# Nanobody substitutions against a Ruminiclostridium protein

The target was a dinitrogenase iron-molybdenum cofactor biosynthesis domain-containing protein from Ruminiclostridium.

Target sequence: MGQRVAVASSDGVNIDLHFARASSFYIYDINEDGFEYIENRKQRAANKHDEDGFAGTLKLIEDCRSIIVGQIGMGALSFVNKKGFRVFEAPYSVSEVLKKFVEKNILKEG

Starting nanobody, numbered sequentially along the chain: QVQLAESGGGLVQPGGSLRLSCSASGGIKRTFFEGWYRQAPGKQRELVASILGPHKSPTNYADSVKGRFTISRDNVEKRVYLEMNNLKPEDTAVYYCNALDRVIDYWGQGTQVTVSS

Computed backbone of the complex, before any changes:
Amino acid sequence: MGQRVAVASSDGVNIDLHFARASSFYIYDINEDGFEYIENRKQRAANKHDEDGFAGTLKLIEDCRSIIVGQIGMGALSFVNKKGFRVFEAPYSVSEVLKKFVEKNILKEG
Amino acid sequence: QVQLAESGGGLVQPGGSLRLSCSASGGIKRTFFEGWYRQAPGKQRELVASILGPHKSPTNYADSVKGRFTISRDNVEKRVYLEMNNLKPEDTAVYYCNALDRVIDYWGQGTQVTVSS
Repeated sequence: MGQRVAVASSDGVNIDLHFARASSFYIYDINEDGFEYIENRKQRAANKHDEDGFAGTLKLIEDCRSIIVGQIGMGALSFVNKKGFRVFEAPYSVSEVLKKFVEKNILKEG
Repeated sequence: QVQLAESGGGLVQPGGSLRLSCSASGGIKRTFFEGWYRQAPGKQRELVASILGPHKSPTNYADSVKGRFTISRDNVEKRVYLEMNNLKPEDTAVYYCNALDRVIDYWGQGTQVTVSS
């Protein structure tokens, strides 16, 4: 719940997708001890940078508390934050980023 | 190669203030984590404050310093600051800045903060 994370990735290896065009998310559960891969969720990519497109993407990952993307624009960032998600921009290896999230307890609130 | 350097440590009386600064030479390109850790004698190193992401991301603080310490970043100067107010003897420690360049950790050599009458 508060520790489920959606990772915007085309291949599950690199966090390479922009939030607004992300067609694929790899879902992980993360805690202080590590992370576990859950599933890959896909959607048709839309080249719309508007709230309807953003809402559709959030519906796909609505059980996630946090989102890790390669890039996100200010409009989408504002929209996603208002919906109660935490967003991180980290365009690197999925496994290396998640290891650092665990190591540094980045998802801990407060 | 990235090198981090802390400054601003010293001796201060209880209730006093200090501002730590961390500079990076060698150019950190992108980071999603910058933080301050501290280590008191005989204790494990602990995270004191962190600031996340290359855009305006949330800050986090250890419970023992909330409301007294503030972390901030100057993206133009590539510096990270720790403003420490209302200092207490238990804040006495060596303070280290930490930054990720991509996913690789870099650490400064540390700056001593001593809070004593």

All structures and changes in binding described here were predicted, not measured.

## CDR3 and the target's Lys104

The first step, N98G, gave a large predicted loss. Asn98 in the binder's CDR3 had formed a hydrogen bond to Lys104 on a target helix, and with glycine the nanobody could not be placed reliably. Removing the amide and loosening the backbone may both have mattered. Asn98 stayed.

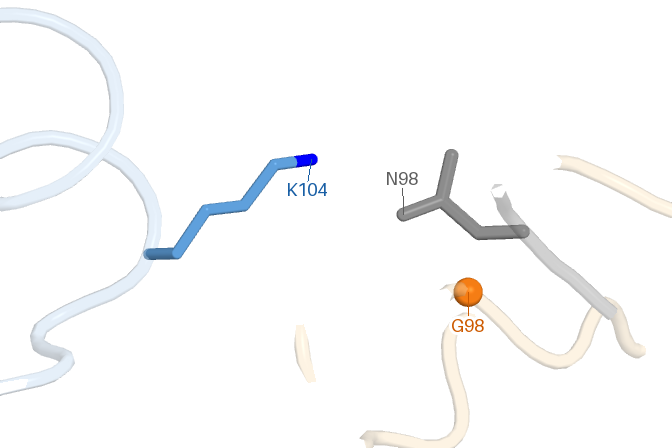
N98G beside target Lys104, with the old side chain in gray, the new residue in orange and the target in blue. Each close-up shows one of several predicted models, with close polar atoms joined by dashes; a bond that most other predictions lack is treated as absent in the text.

## CDR2 along the target's strand

P58L produced a predicted gain and was carried forward. In CDR2, Pro58 had only grazed target Arg86, whereas leucine reached Phe88 on the same strand. A longer nonpolar side chain probably covered that aromatic ring better.

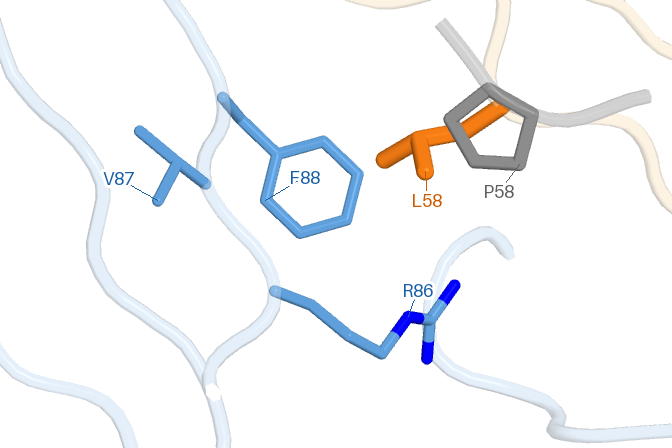
P58L with target Arg86, Val87 and Phe88.

L52V+K56R was expected to help, and the result became the best design so far. The pose shifted, and the binder's Val52 retained leucine's contact with target Ile106 but left Phe88, which binder Phe32 and Pro54 now touched. Binder Lys56 had had no stable partner, and the arginine lay near target Arg86, a pairing of like charges that hardly explained a gain. Binder Asn60 also lost a hydrogen bond to the target's Lys108 backbone. Repacking may have outweighed these costs, but neither substitution was tested alone.

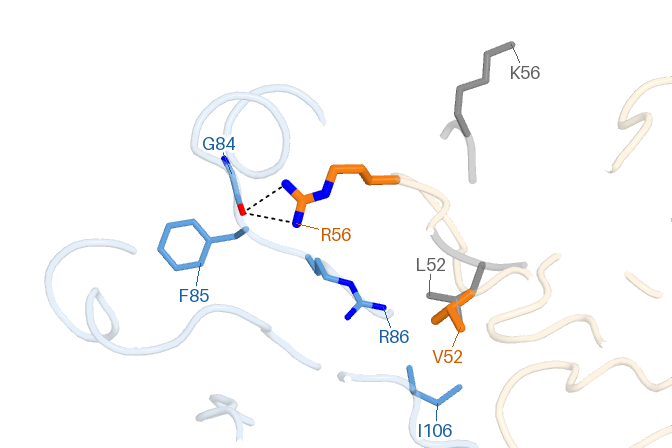
L52V+K56R with target Gly84, Phe85, Arg86 and Ile106, the old binder overlaid on the new pose.

## The loops around the target's helix

L100W+R102L, both in CDR3, led to a large predicted loss and was dropped. Binder Leu100 had rested against target Lys100, and tryptophan reached Phe101 and Lys104 as well. Binder Leu102 added target Ala90 to the Tyr92 contact that arginine had made. However, the hydrogen bond from binder Tyr37 to target Lys104 disappeared, as did a salt bridge from binder Arg30 to target Glu89. The added packing seemingly came at the expense of polar bonds.

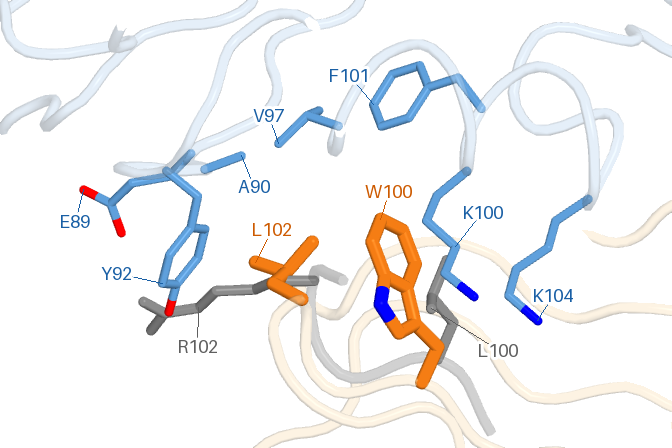
L100W+R102L with target residues including Ala90, Tyr92, Lys100, Phe101 and Lys104.

R102L alone left predicted binding about the same and was not kept. The side chain traded target Tyr92 for Ala90, apparently an even exchange. This pointed to the tryptophan as the likelier problem in the preceding step.

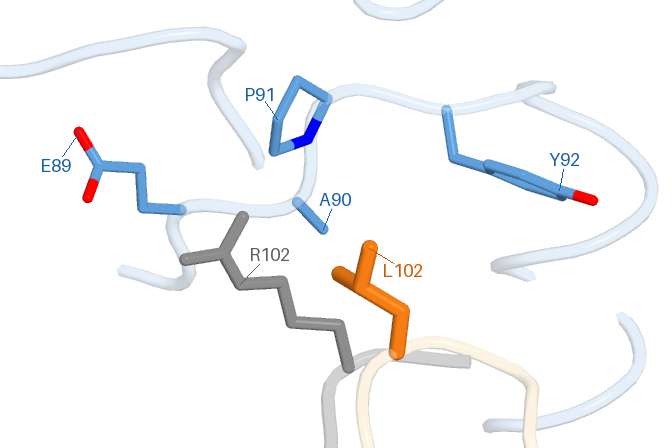
R102L with target Glu89, Ala90, Pro91 and Tyr92.

F33W+D105L was expected to hurt badly and was discarded. In CDR1, Phe33 had lain against target Lys104 and Ile106, while Asp105 in CDR3 had formed salt bridges with target Lys100 and Lys104, despite the like charge of nearby Glu103. The variant had no dependable pose. Leucine cannot pair with those lysines and tryptophan may have been too large, but the two effects were not separated.

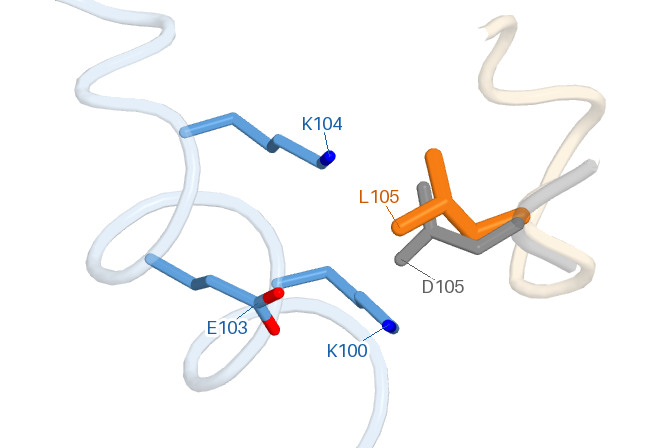
D105L with target Lys100, Glu103 and Lys104, the variant overlaid on the earlier pose.

For F33Y+V52K, the prediction was a loss, and neither substitution was retained. Binder Tyr33 preserved the contacts with target Lys104 and Ile106. Binder Lys52 still touched Ile106 and also reached target Asn105, forming a hydrogen bond to its backbone. Yet the bond between binder Tyr37 and target Lys104 was lost again, which may have cost more than the new one supplied.

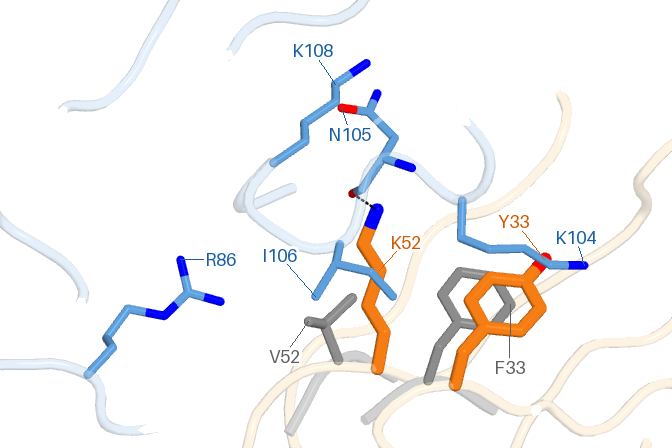
F33Y+V52K with target Arg86, Lys104, Asn105, Ile106 and Lys108.

## CDR2 and CDR3 on the target's helices

H55N made no appreciable predicted difference and was set aside. In CDR2, His55 had touched Leu77 on another target helix, while asparagine found no lasting partner. As the pose shifted, binder Phe32 exchanged target Phe88 for Tyr92 and Ile106, and binder Val52 picked up Phe88. The histidine's contact was perhaps dispensable, or else the repacking made up for it.

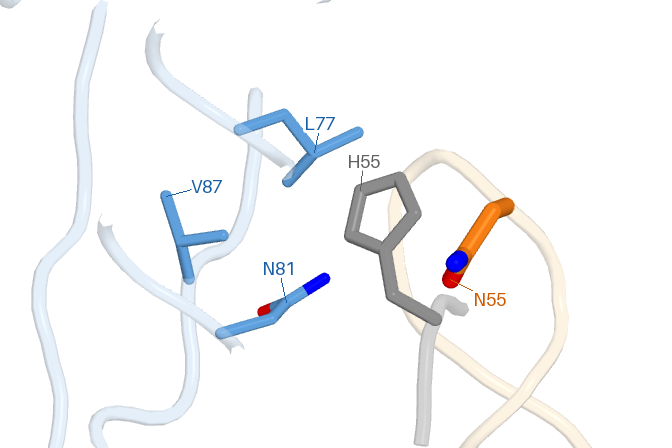
H55N with target Leu77, Asn81 and Val87.

L100W by itself caused a large predicted loss, so leucine stayed. Leucine had fitted against target Lys100, but with tryptophan no trustworthy complex emerged. This step showed that the substitution was harmful in the predictions even without R102L, plausibly because the indole was too bulky to sit beside the helix without disturbing its neighbors.

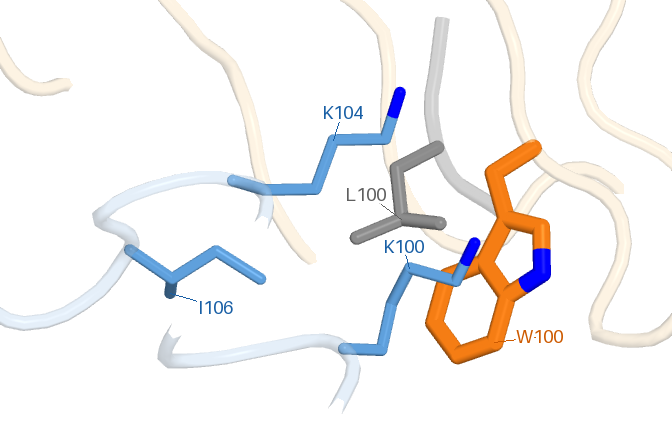
L100W with target Lys100, Lys104 and Ile106.

H55K+V103D was expected to hurt severely and went no further. Binder His55 had touched target Leu77, and Val103 in CDR3 had nestled among target Tyr92, Glu96, Val97 and Lys100. The variant's placement was uncertain. Putting a carboxylate into a partly nonpolar site beside a glutamate was a likely penalty, although the new lysine could also have contributed.

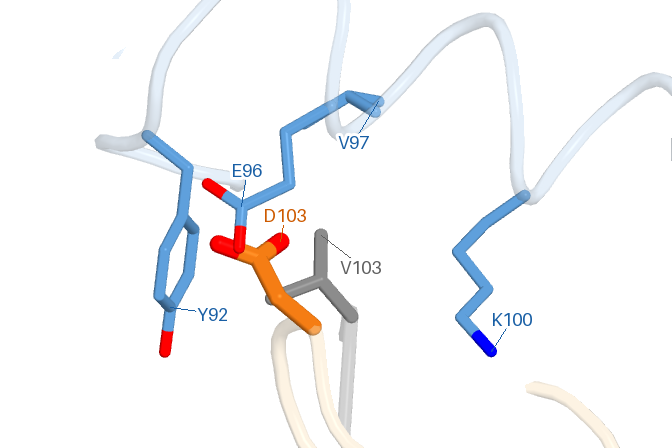
V103D with target Tyr92, Glu96, Val97 and Lys100, the variant overlaid on the earlier pose.

## Around the target's Phe88 and Tyr92

With L58F, predicted binding was essentially unchanged, and leucine was retained. In the best design so far, binder Leu58 only brushed target Arg86 and Lys108. Phenylalanine settled against Arg86 and Phe88, but the pose shifted and binder Phe32 left Phe88 for other partners. The larger ring seemed to redistribute packing without a net benefit.

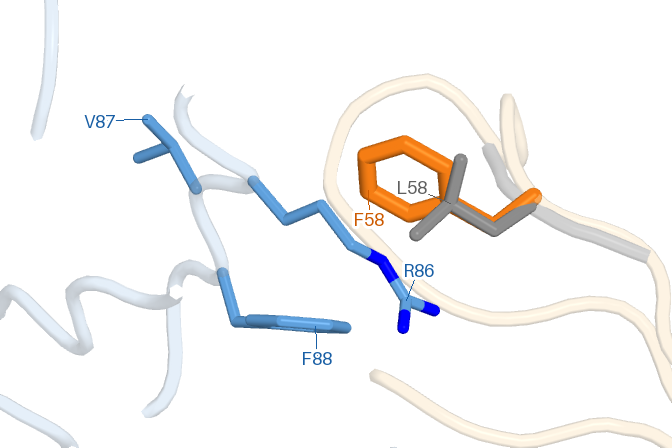
L58F with target Arg86, Val87 and Phe88, the old binder overlaid on the new pose.

H55V+V103Y brought a large predicted loss and was rejected. Binder Val55 maintained the contact with target Leu77. Binder Tyr103 still met target Tyr92 and Glu96 but no longer Val97 or Lys100, suggesting that the ring could not sit where the compact valine had. The share owed to H55V remained unknown.

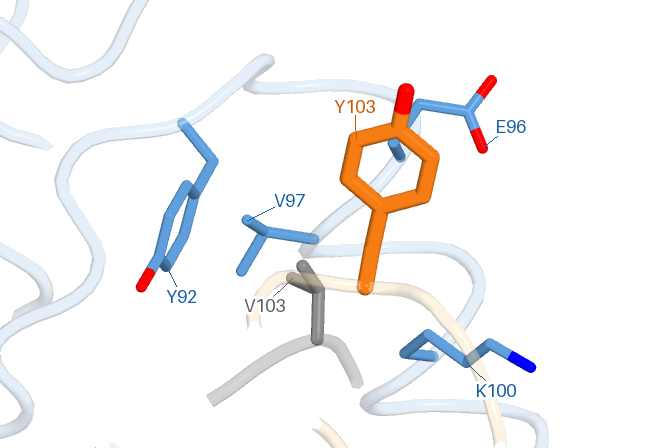
V103Y with target Tyr92, Glu96, Val97 and Lys100.

V52N was expected to hurt greatly, so valine remained. Binder Val52 had leaned on target Ile106, whereas asparagine lay against Phe88 in a shifted pose. Binder Phe32 and Pro54 both lost that ring, and binder Arg30 lost its salt bridge to target Glu89. A short polar amide was probably a poor match for this hydrophobic patch, where it would shed water with little in return.

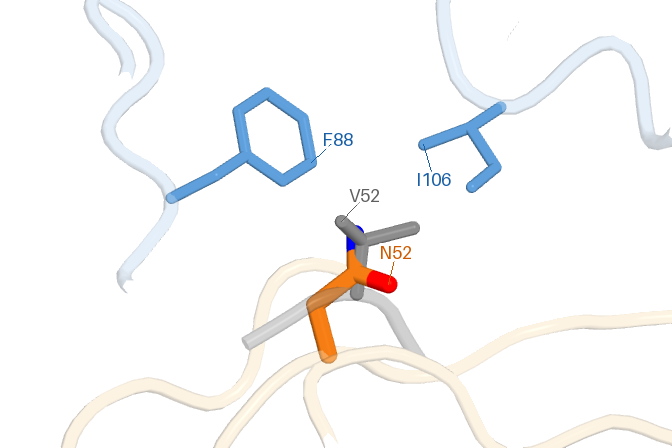
V52N with target Phe88 and Ile106, the old binder overlaid on the new pose.

F32D+V103L resulted in a large predicted loss and was abandoned. In CDR1, Phe32 had packed against target Phe88, Ala90 and Phe101, but aspartate merely skimmed Glu89 as the pose moved. Binder Leu103 held on to target Tyr92, Glu96 and Val97, though not Lys100. Replacing an aromatic anchor with a charge looked like the greater cause, but it was not isolated.

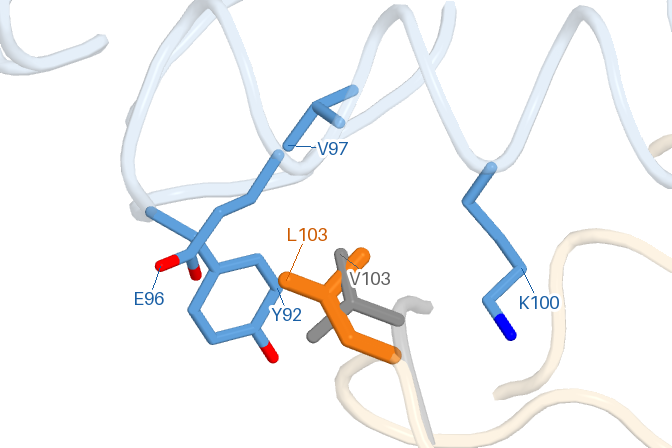
V103L with target Tyr92, Glu96, Val97 and Lys100.

## The target's strand and adjoining loop

P54M+L100F was predicted to cause a large loss and was not adopted. Binder Pro54 had contacted target Phe88, and binder Leu100 had contacted target Lys100. With both enlarged, no convincing pose was found. An aromatic ring at binder position 100 may have crowded the helix, as suspected for tryptophan, though methionine might also have fitted poorly.

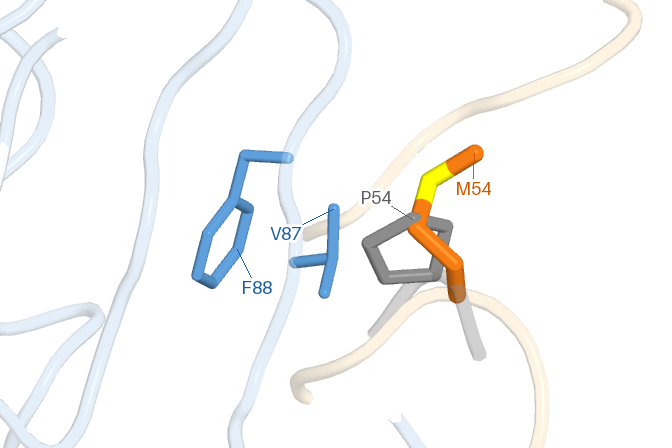
P54M with target Val87 and Phe88, the variant overlaid on the earlier pose.

P54A+H55N yielded a predicted gain and became part of the best design so far. In a shifted pose, binder Ala54 gave up proline's contact with target Phe88, touched Leu77 and Val87, and formed a backbone-to-backbone hydrogen bond with Val87. Binder Asn55 kept the Leu77 contact, and binder Phe32 moved from target Phe88 to Tyr92, Val97 and Lys100. Because H55N alone had been neutral, the gain probably depended on alanine, alone or together with asparagine. Unlike proline, alanine has a backbone NH and no constraining ring, which may have let CDR2 pair with the strand.

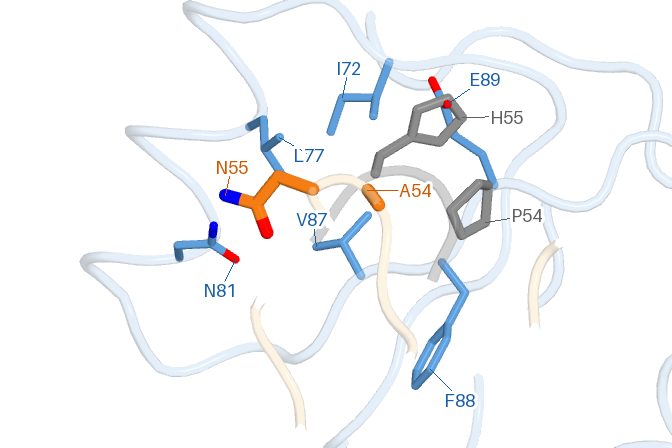
P54A+H55N with target residues including Leu77, Val87 and Phe88, the old binder overlaid on the new pose.

R102M was expected to hurt, and arginine stayed. Methionine preserved the contact with target Tyr92 and added Pro91 in the same loop, but binder Phe32 lost its own contact with Tyr92. Since leucine had been tolerated here in an earlier design, loss of charge alone was an unconvincing reason, and the contacts did not clearly explain the result.

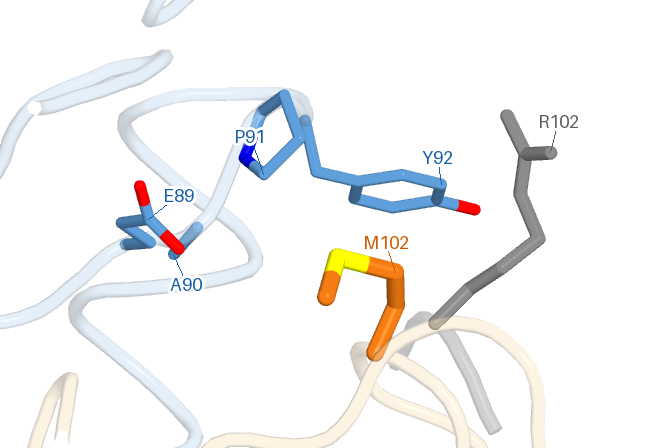
R102M with target Glu89, Ala90, Pro91 and Tyr92.

F33L+G53K gave a large predicted loss and was left out. Binder Phe33 had covered target Lys104 and Ile106, while Gly53 in CDR2 had lightly touched target Val87 and Phe88. The variant could not be positioned with confidence. Leucine may have covered too little, or lysine may have lacked room beside the strand.

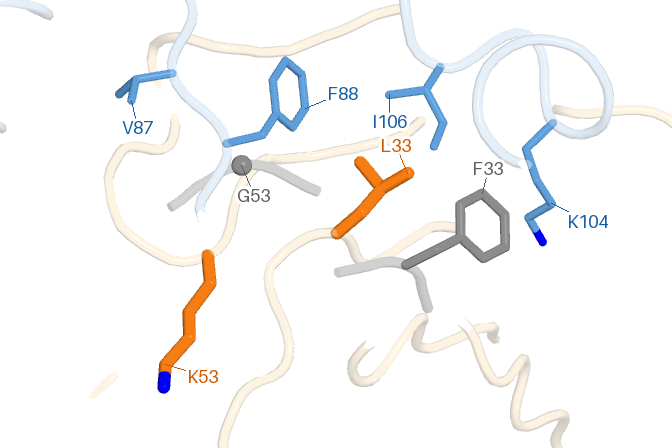
F33L+G53K with target Val87, Phe88, Lys104 and Ile106.

## The whole interface

The best design overall carried L52V+P54A+H55N+K56R+P58L, all in CDR2. It showed a large predicted gain over the starting nanobody, with moderate confidence in the modelled interface.

Final sequence: QVQLAESGGGLVQPGGSLRLSCSASGGIKRTFFEGWYRQAPGKQRELVASIVGANRSLTNYADSVKGRFTISRDNVEKRVYLEMNNLKPEDTAVYYCNALDRVIDYWGQGTQVTVSS

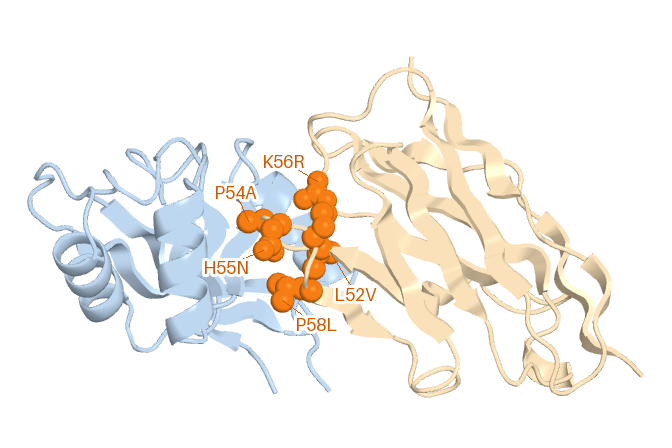
The final complex, with the target in pale blue, the binder in pale orange and the side chains that differ from the start as orange spheres.

Along the target's strand, the predictions favored a binder with alanine at position 54, its backbone bonded to target Val87. They also favored nonpolar side chains near target Phe88 and Ile106: valine at binder position 52, and leucine or phenylalanine at 58. Position 55 tolerated asparagine in place of histidine.

Around the target's helix, the favored design kept aromatic Phe32 and Phe33 and aliphatic Leu100 and Val103 for packing. Its Tyr37 and Asn98 formed hydrogen bonds to target Lys104, and its Asp105 paired with target Lys100 and Lys104.

Single substitutions in the binder argued against glycine at 98, asparagine at 52, tryptophan at 100 and, less strongly, methionine at 102. With less certainty, because they came in pairs, the predictions also discouraged a charge at 32, a charge or large ring at 103, long side chains at 53 or 54, and replacing Phe33 or Asp105. Overall, they favored a close CDR2 fit that left the polar bonds to target Lys104 intact.